Interviewer: The target is a RimJ/RimL family protein N-acetyltransferase from Sulfitobacter: MTFTLQTDRLVLRPFCSADSPWVAEALQDVDVAQWIPLLPYPYGIDDGRAFVELQAGPQADALAVIHGETPVGCITKATELGYWFHKSAWGQGFATEAARAVVAHHFNSADARMTSGYMIDNSRSQRVLSKLGFTPTETVERLSTAVGEMRTIQRMELSRANWVTHA

The starting design is a 67-residue minibinder: SEELRKRLRKELKEKMVKAAAEAKEKGLSITFAGLMAVRPLFEEYPEESADIYREIMKEIEEAAAAQ

Co-folded model of the target and the binder:
Amino acid sequence: MTFTLQTDRLVLRPFCSADSPWVAEALQDVDVAQWIPLLPYPYGIDDGRAFVELQAGPQADALAVIHGETPVGCITKATELGYWFHKSAWGQGFATEAARAVVAHHFNSADARMTSGYMIDNSRSQRVLSKLGFTPTETVERLSTAVGEMRTIQRMELSRANWVTHA
Amino acid sequence: SEELRKRLRKELKEKMVKAAAEAKEKGLSITFAGLMAVRPLFEEYPEESADIYREIMKEIEEAAAAQ
Repeated sequence: MTFTLQTDRLVLRPFCSADSPWVAEALQDVDVAQWIPLLPYPYGIDDGRAFVELQAGPQADALAVIHGETPVGCITKATELGYWFHKSAWGQGFATEAARAVVAHHFNSADARMTSGYMIDNSRSQRVLSKLGFTPTETVERLSTAVGEMRTIQRMELSRANWVTHA
Repeated sequence: SEELRKRLRKELKEKMVKAAAEAKEKGLSITFAGLMAVRPLFEEYPEESADIYREIMKEIEEAAAAQ
């Protein structure tokens, strides 16, 4: 039995071995990879396989985001909300749509606040989190391995109460 | 401090080397394994760990280019 979520346009499903090539293809692009702290870089097929194998284990929290038959990104189903999308899928509202489904699923059965974060210059991610009602907490510094630079991450949180008023 | 940096460099290098060796035996990505093993140090000492990691990676790249 595999867990899935559906939205108007998307299916969010567990990763499988067939996903390794498109994960590696998406994350080799520095325009995507730079926004993910501590990501292996250069990102190759062995890294994609390692990621997918991790998702087959007991600590799996990531879902593949599928539009039609095309994989377009990754989102976590966890207390910590994280995501990345293939560059060709940007600008179509997929991150907001997928994140709404994950947040709604979380608060349907849990009261624990959710957490997230965005690197300060990542305005796309900032807008997604703001639309969902996340509010800022502290900042932290993390290395972007893809570009070799320290980045400031705005940590964010979302309470069930705040989600109800923003949903 | 210089003492903290010396301890962190030793710890980062040891953990990365150990994780890489284990990953290599299993046919898994050694870079992925190395970063997973040292993630807690980046959480505790983000700037120091990042500086040291970049130095280690530069040394590896320079050693590879010299061959």

Where do they meet?

Designer: The binder's loop residue S29 hydrogen-bonds to target D47. On its second helix, T31, F32 and L35 gather around target P40, while R39 and F42 rest against target L38. Binder F42 also covers target L143, along with A50, Y53 and R54 from the third helix. All structures and binding effects here are predictions, as none of these binders has been made or tested.

Interviewer: The opening round pairs E43K with E47D, or E43→K and E47→D. What happens?

Designer: The pair ranks lower, so the start remains the baseline, the design to beat. Binder E43 and E47 only graze target R142 and M150, respectively, and the variant has no reliable placement. A lysine might repel the target arginine, but the two effects can't be separated.

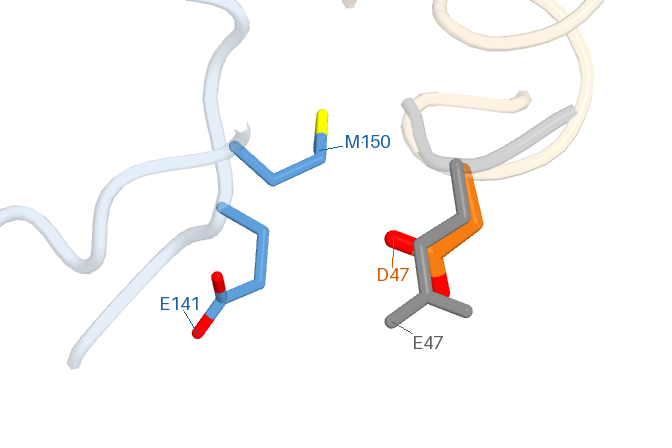
Binder E47→D near target E141 and M150, overlaid on the earlier pose, with the old side chain gray, the new one orange and target residues blue. The close-ups each come from a single predicted structure, whose polar contacts are dashed; the text counts only contacts that most of the models share.

Interviewer: What about L28→R, in the binder's loop?

Designer: That is a predicted gain, and R28 joins the baseline. Leucine hardly reaches target E53, whereas arginine forms a salt bridge with it. A long, positive side chain seems well suited to this acidic target helix.

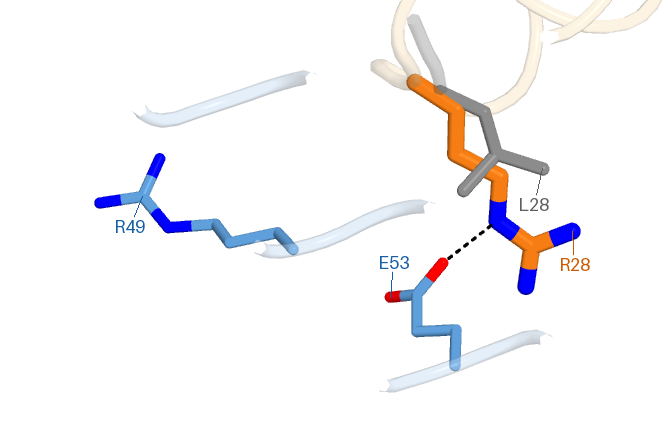
Binder L28→R beside target R49 and E53.

Interviewer: And T31→I together with F42→W?

Designer: They rank far lower, and neither is kept. In the baseline, binder T31 sits on target P40 and binder F42 on target L38 and L143. The variant can't be placed with confidence. Both replacements add bulk, so crowding is plausible at either spot.

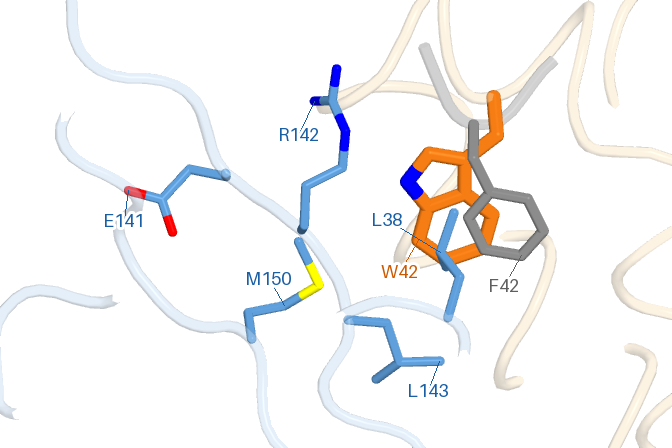
Binder F42→W among target L38, E141, R142, L143 and M150.

Interviewer: How do R54→L and E61→R fare on the third helix?

Designer: They bring a large predicted gain, and both enter the baseline. Binder L54 gives up arginine's hydrogen bond to the target G148 backbone but nestles against target L143 and G148, a nonpolar patch that should suit leucine. Binder R61 reaches target P42, where glutamate has no lasting contact.

Elsewhere, binder L35 adds contacts with target L38 and L39, and binder E43 forms a salt bridge with target R142, though binder A50 leaves target M150. Neither mutation can claim the credit alone.

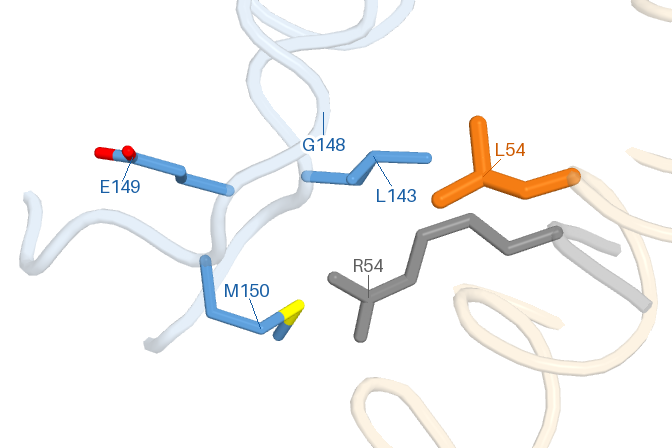
Binder R54→L with target L143, G148, E149 and M150.

Interviewer: What comes of E43→N with P46→A?

Designer: The ranking is essentially unchanged, so the baseline stays. Binder N43 loses the salt bridge to target R142, and alanine, like proline, merely brushes target E141, R142 and M150. Binder E47 also comes up against the like-charged target E141. The bridge appears dispensable, at least in this combination.

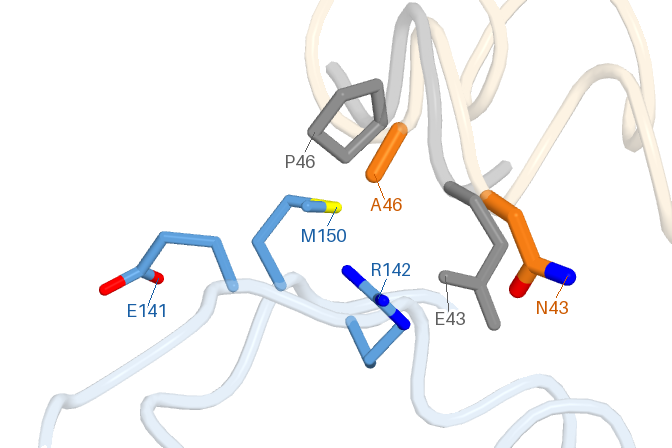
Binder P46→A and E43→N near target E141, R142 and M150.

Interviewer: Suppose the mutation is L54→F.

Designer: It is expected to hurt badly, and leucine stays. Phenylalanine keeps target L143 and G148 and adds target T145, while the bridge from binder E43 to target R142 disappears. The ring may shift how the helices sit. Touching more residues doesn't necessarily mean fitting better.

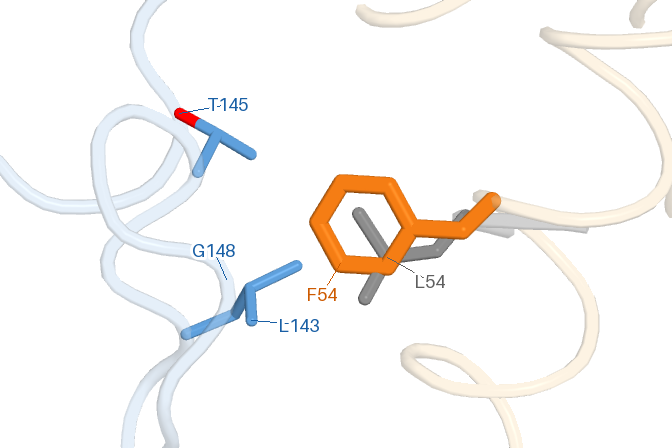
Binder L54→F against target L143, T145 and G148.

Interviewer: Back in the loop, what does S29→D do?

Designer: The predicted loss is large, so it is dropped. Serine lies against target D46 and D47 and hydrogen-bonds to the latter. With aspartate, no dependable pose emerges. The likely reason is repulsion from placing a negative charge beside two others.

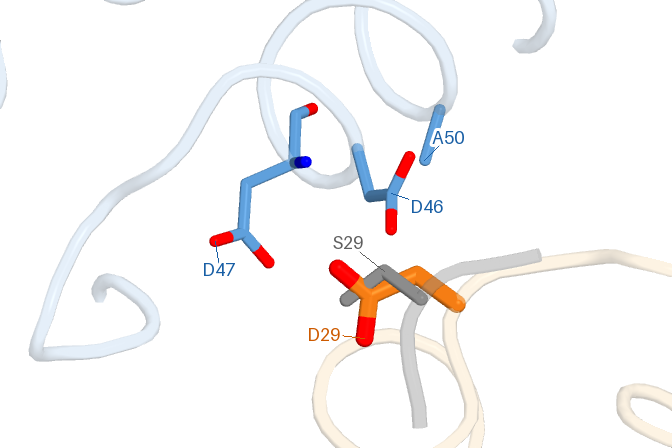
Binder S29→D near target D46, D47 and A50.

Interviewer: And F32→Y, on the second helix?

Designer: Tyrosine ranks lower, and phenylalanine is retained. Both rings contact target P40, A50 and F51, and tyrosine also meets target D47. Its hydroxyl may be costly to bury in this mostly nonpolar spot, where it gains no hydrogen bond.

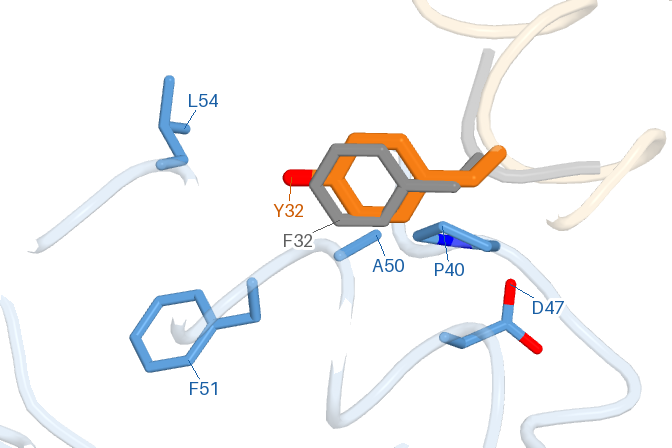
Binder F32→Y among target P40, D47, A50, F51 and L54.

Interviewer: What if R28→L restores the starting residue?

Designer: That is a predicted loss, so R28 remains. The salt bridge to target E53 gives way to a glancing touch, although binder R39 gains contact with target L38. Arginine is thus favored over leucine here in two different backgrounds.

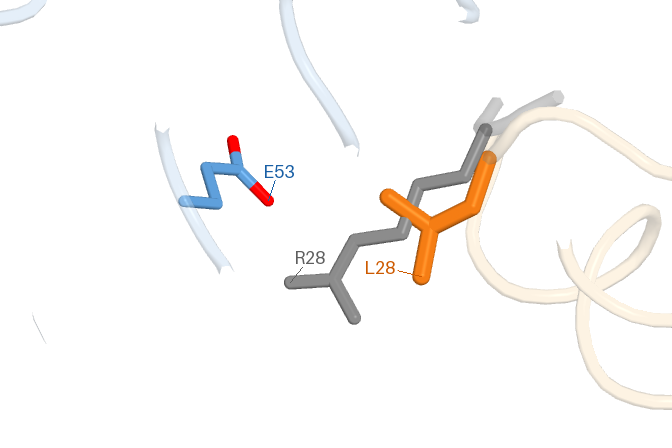
Binder R28→L beside target E53.

Interviewer: This round combines M36→P and P46→A. How does it rank?

Designer: Far lower, and the baseline holds. Binder M36 has no stable target contact, binder P46 only skims the surface, and the variant's placement is uncertain. Since P46→A is part of the earlier neutral pair, suspicion falls on M36→P. Proline lacks the backbone hydrogen that a helix uses for bonding and could disrupt the second helix, though this round doesn't isolate it.

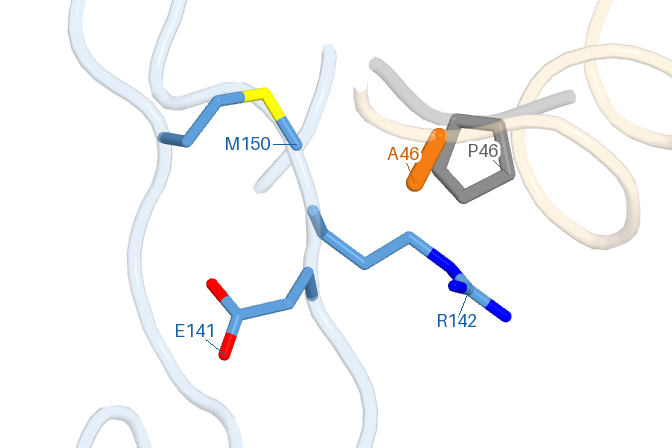
Binder P46→A near target E141, R142 and M150.

Interviewer: What does F42→W do by itself?

Designer: It gives a large predicted loss and is set aside. Tryptophan touches target L38 and L143 just as phenylalanine does, so the contacts don't explain the result. The larger ring may simply fit less comfortably against those two leucines.

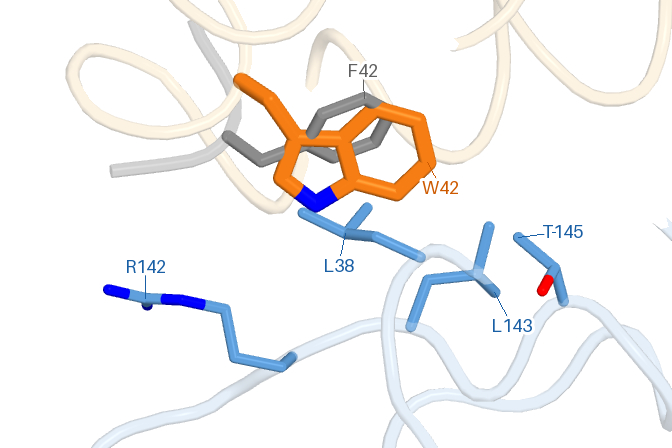
Binder F42→W with target L38, R142, L143 and T145.

Interviewer: How about L35→W?

Designer: It ranks far below the baseline, which keeps leucine. Binder L35 lies along target L38, L39 and P40. Tryptophan adds a hydrogen bond to the target L38 backbone but loses target L39. Binder P46 and E47 pick up contacts on the target's strands, suggesting that the binder shifts to accommodate the ring.

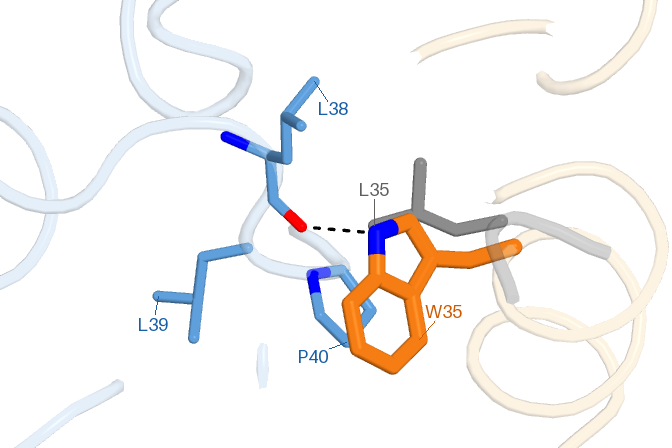
Binder L35→W along target L38, L39 and P40.

Interviewer: And A37→V, in the same helix?

Designer: That is expected to hurt a great deal, so alanine stays. Neither residue has a steady contact with the target, yet binder F32 loses target F51 and binder Y53 gains target T145. The effect looks indirect. Valine is branched and less suited to helices, and it may disturb the binder's own packing.

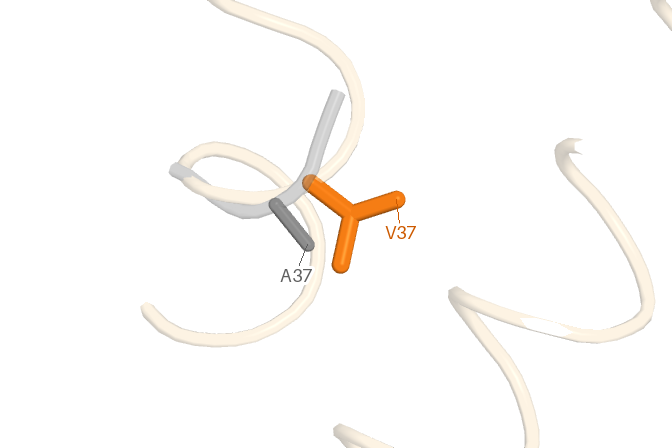
Binder A37→V, with no target residue near enough to be drawn.

Interviewer: What is the outcome for S29→H?

Designer: A large predicted loss, leaving serine in place. Histidine still hydrogen-bonds to target D47 and adds a bond to the target P42 backbone. However, the salt bridges to target E53 and R142 both vanish, and binder T31 comes off target P40. Making room for histidine seems to displace the wider interface.

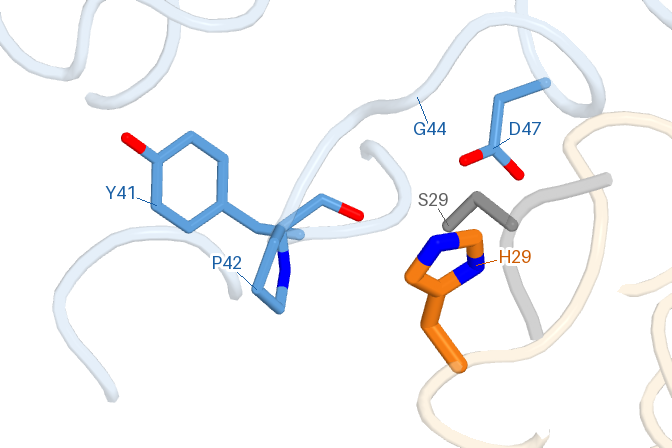
Binder S29→H near target Y41, P42, G44 and D47, with the old binder overlaid on the new pose.

Interviewer: Take E43→W with P46→F.

Designer: Together they rank far lower and are discarded. The baseline has binder E43 paired with target R142 and binder P46 lightly touching the strands, while the variant finds no convincing position. Two large aromatics may be too much beside the charged target E141 and R142, but either could be responsible.

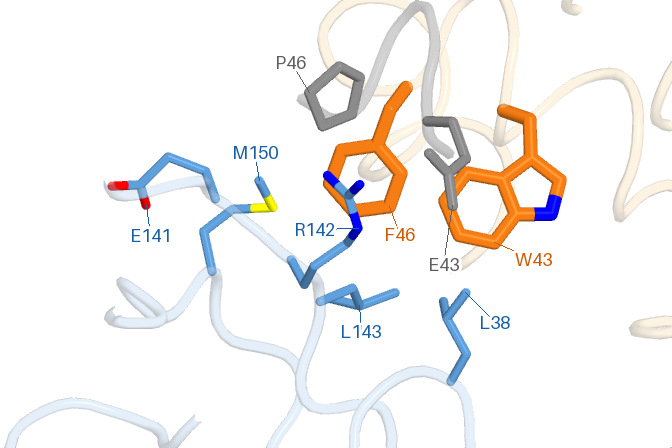
Binder P46→F and E43→W with target L38, E141, R142, L143 and M150.

Interviewer: Where does L35→Y land?

Designer: Far below the baseline, so leucine is kept again. Tyrosine holds target L38 and P40 but not L39. Binder F32 gains target D47, and binder E43 loses its salt bridge. Both aromatic replacements give up target L39, which suggests that leucine's shape follows this loop more closely.

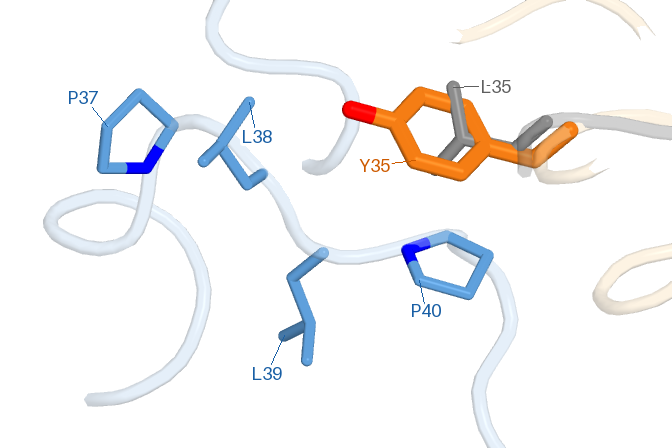
Binder L35→Y beside target P37, L38, L39 and P40.

Interviewer: And F42→L?

Designer: It is expected to help, and it becomes part of the baseline. Leucine keeps target L38 and lets go of target L143. Meanwhile binder T31 gains target Y41, binder F32 gains target D47, and binder R39 hydrogen-bonds to the target L38 backbone, although binder E43 loses its salt bridge. With leucine above phenylalanine and tryptophan below it, less bulk here may let the second helix settle onto the target loop.

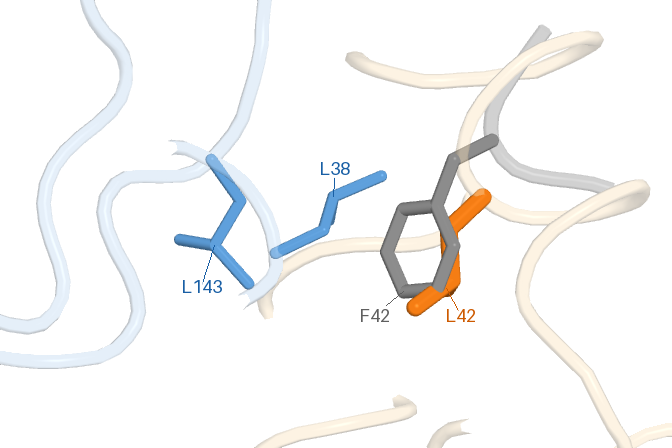
Binder F42→L with target L38 and L143.

Interviewer: What follows from P46→E plus L54→A?

Designer: The predicted loss is large, and neither carries forward. Binder position 46 trades contact with target E141 for a salt bridge with target R142, while alanine at 54 no longer reaches target L143 or G148. Binder T31 and F32 lose their recent gains, and binder E43 loses a backbone hydrogen bond to target R142. The missing leucine is a plausible cause, but the glutamate may contribute.

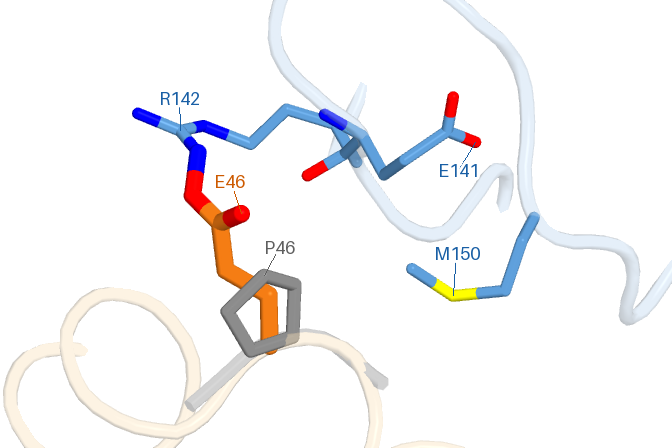
Binder P46→E near target E141, R142 and M150.

Interviewer: How does Y53→T compare?

Designer: It ranks far lower, so tyrosine stays. Binder Y53 leans on target L143, while threonine makes no lasting target contact. Binder T31 also loses target P40 and Y41, and binder F32 loses target D47. The ring may steady the binder's whole orientation.

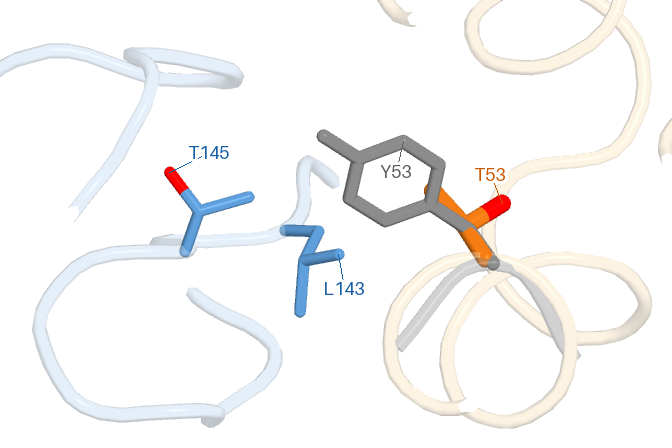
Binder Y53→T beside target L143 and T145.

Interviewer: Which design is best overall?

Designer: The one carrying L28→R, F42→L, R54→L and E61→R. It ranks far higher than the start, and its interface is predicted with confidence.

Its sequence is: SEELRKRLRKELKEKMVKAAAEAKEKGRSITFAGLMAVRPLLEEYPEESADIYLEIMKEIREAAAAQ

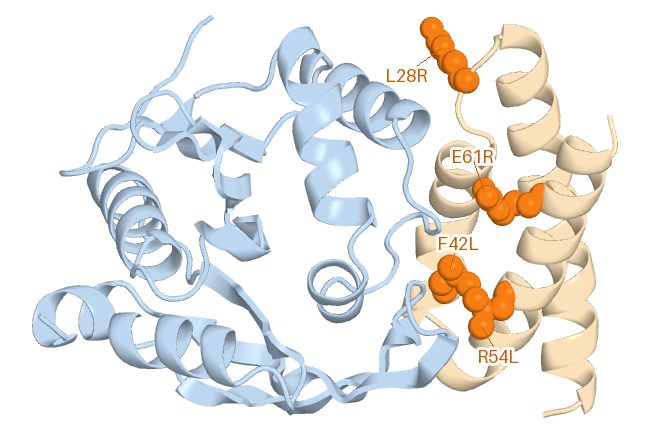
The whole final complex, with the target pale blue, the binder pale orange and side chains that differ from the start as orange spheres.

Interviewer: So what does this target want from a binder?

Designer: The predictions favor closely fitted nonpolar side chains with a polar edge. At that edge, binder R28 offers a positive charge to target E53, and the small binder S29 hydrogen-bonds to target D47. Along the target loop from L38 to Y41, the favored binder residues are T31, a plain phenyl ring at 32, leucines at 35 and 42, and R39 with its bond to the backbone. Binder A50, Y53 and L54 cover target L143, with a ring preferred at 53 and, apparently, a medium-sized aliphatic side chain at 54. Binder R61 reaches target P42, though its predicted benefit is seen only together with R54→L.

On the binder, the predictions argue against acid or bulk at 29, a hydroxyl on the ring at 32, aromatics at 35, 42 or 54, and shortening 53 to threonine. They also favor leaving the second helix's M36 and A37 alone, even though neither steadily touches the target.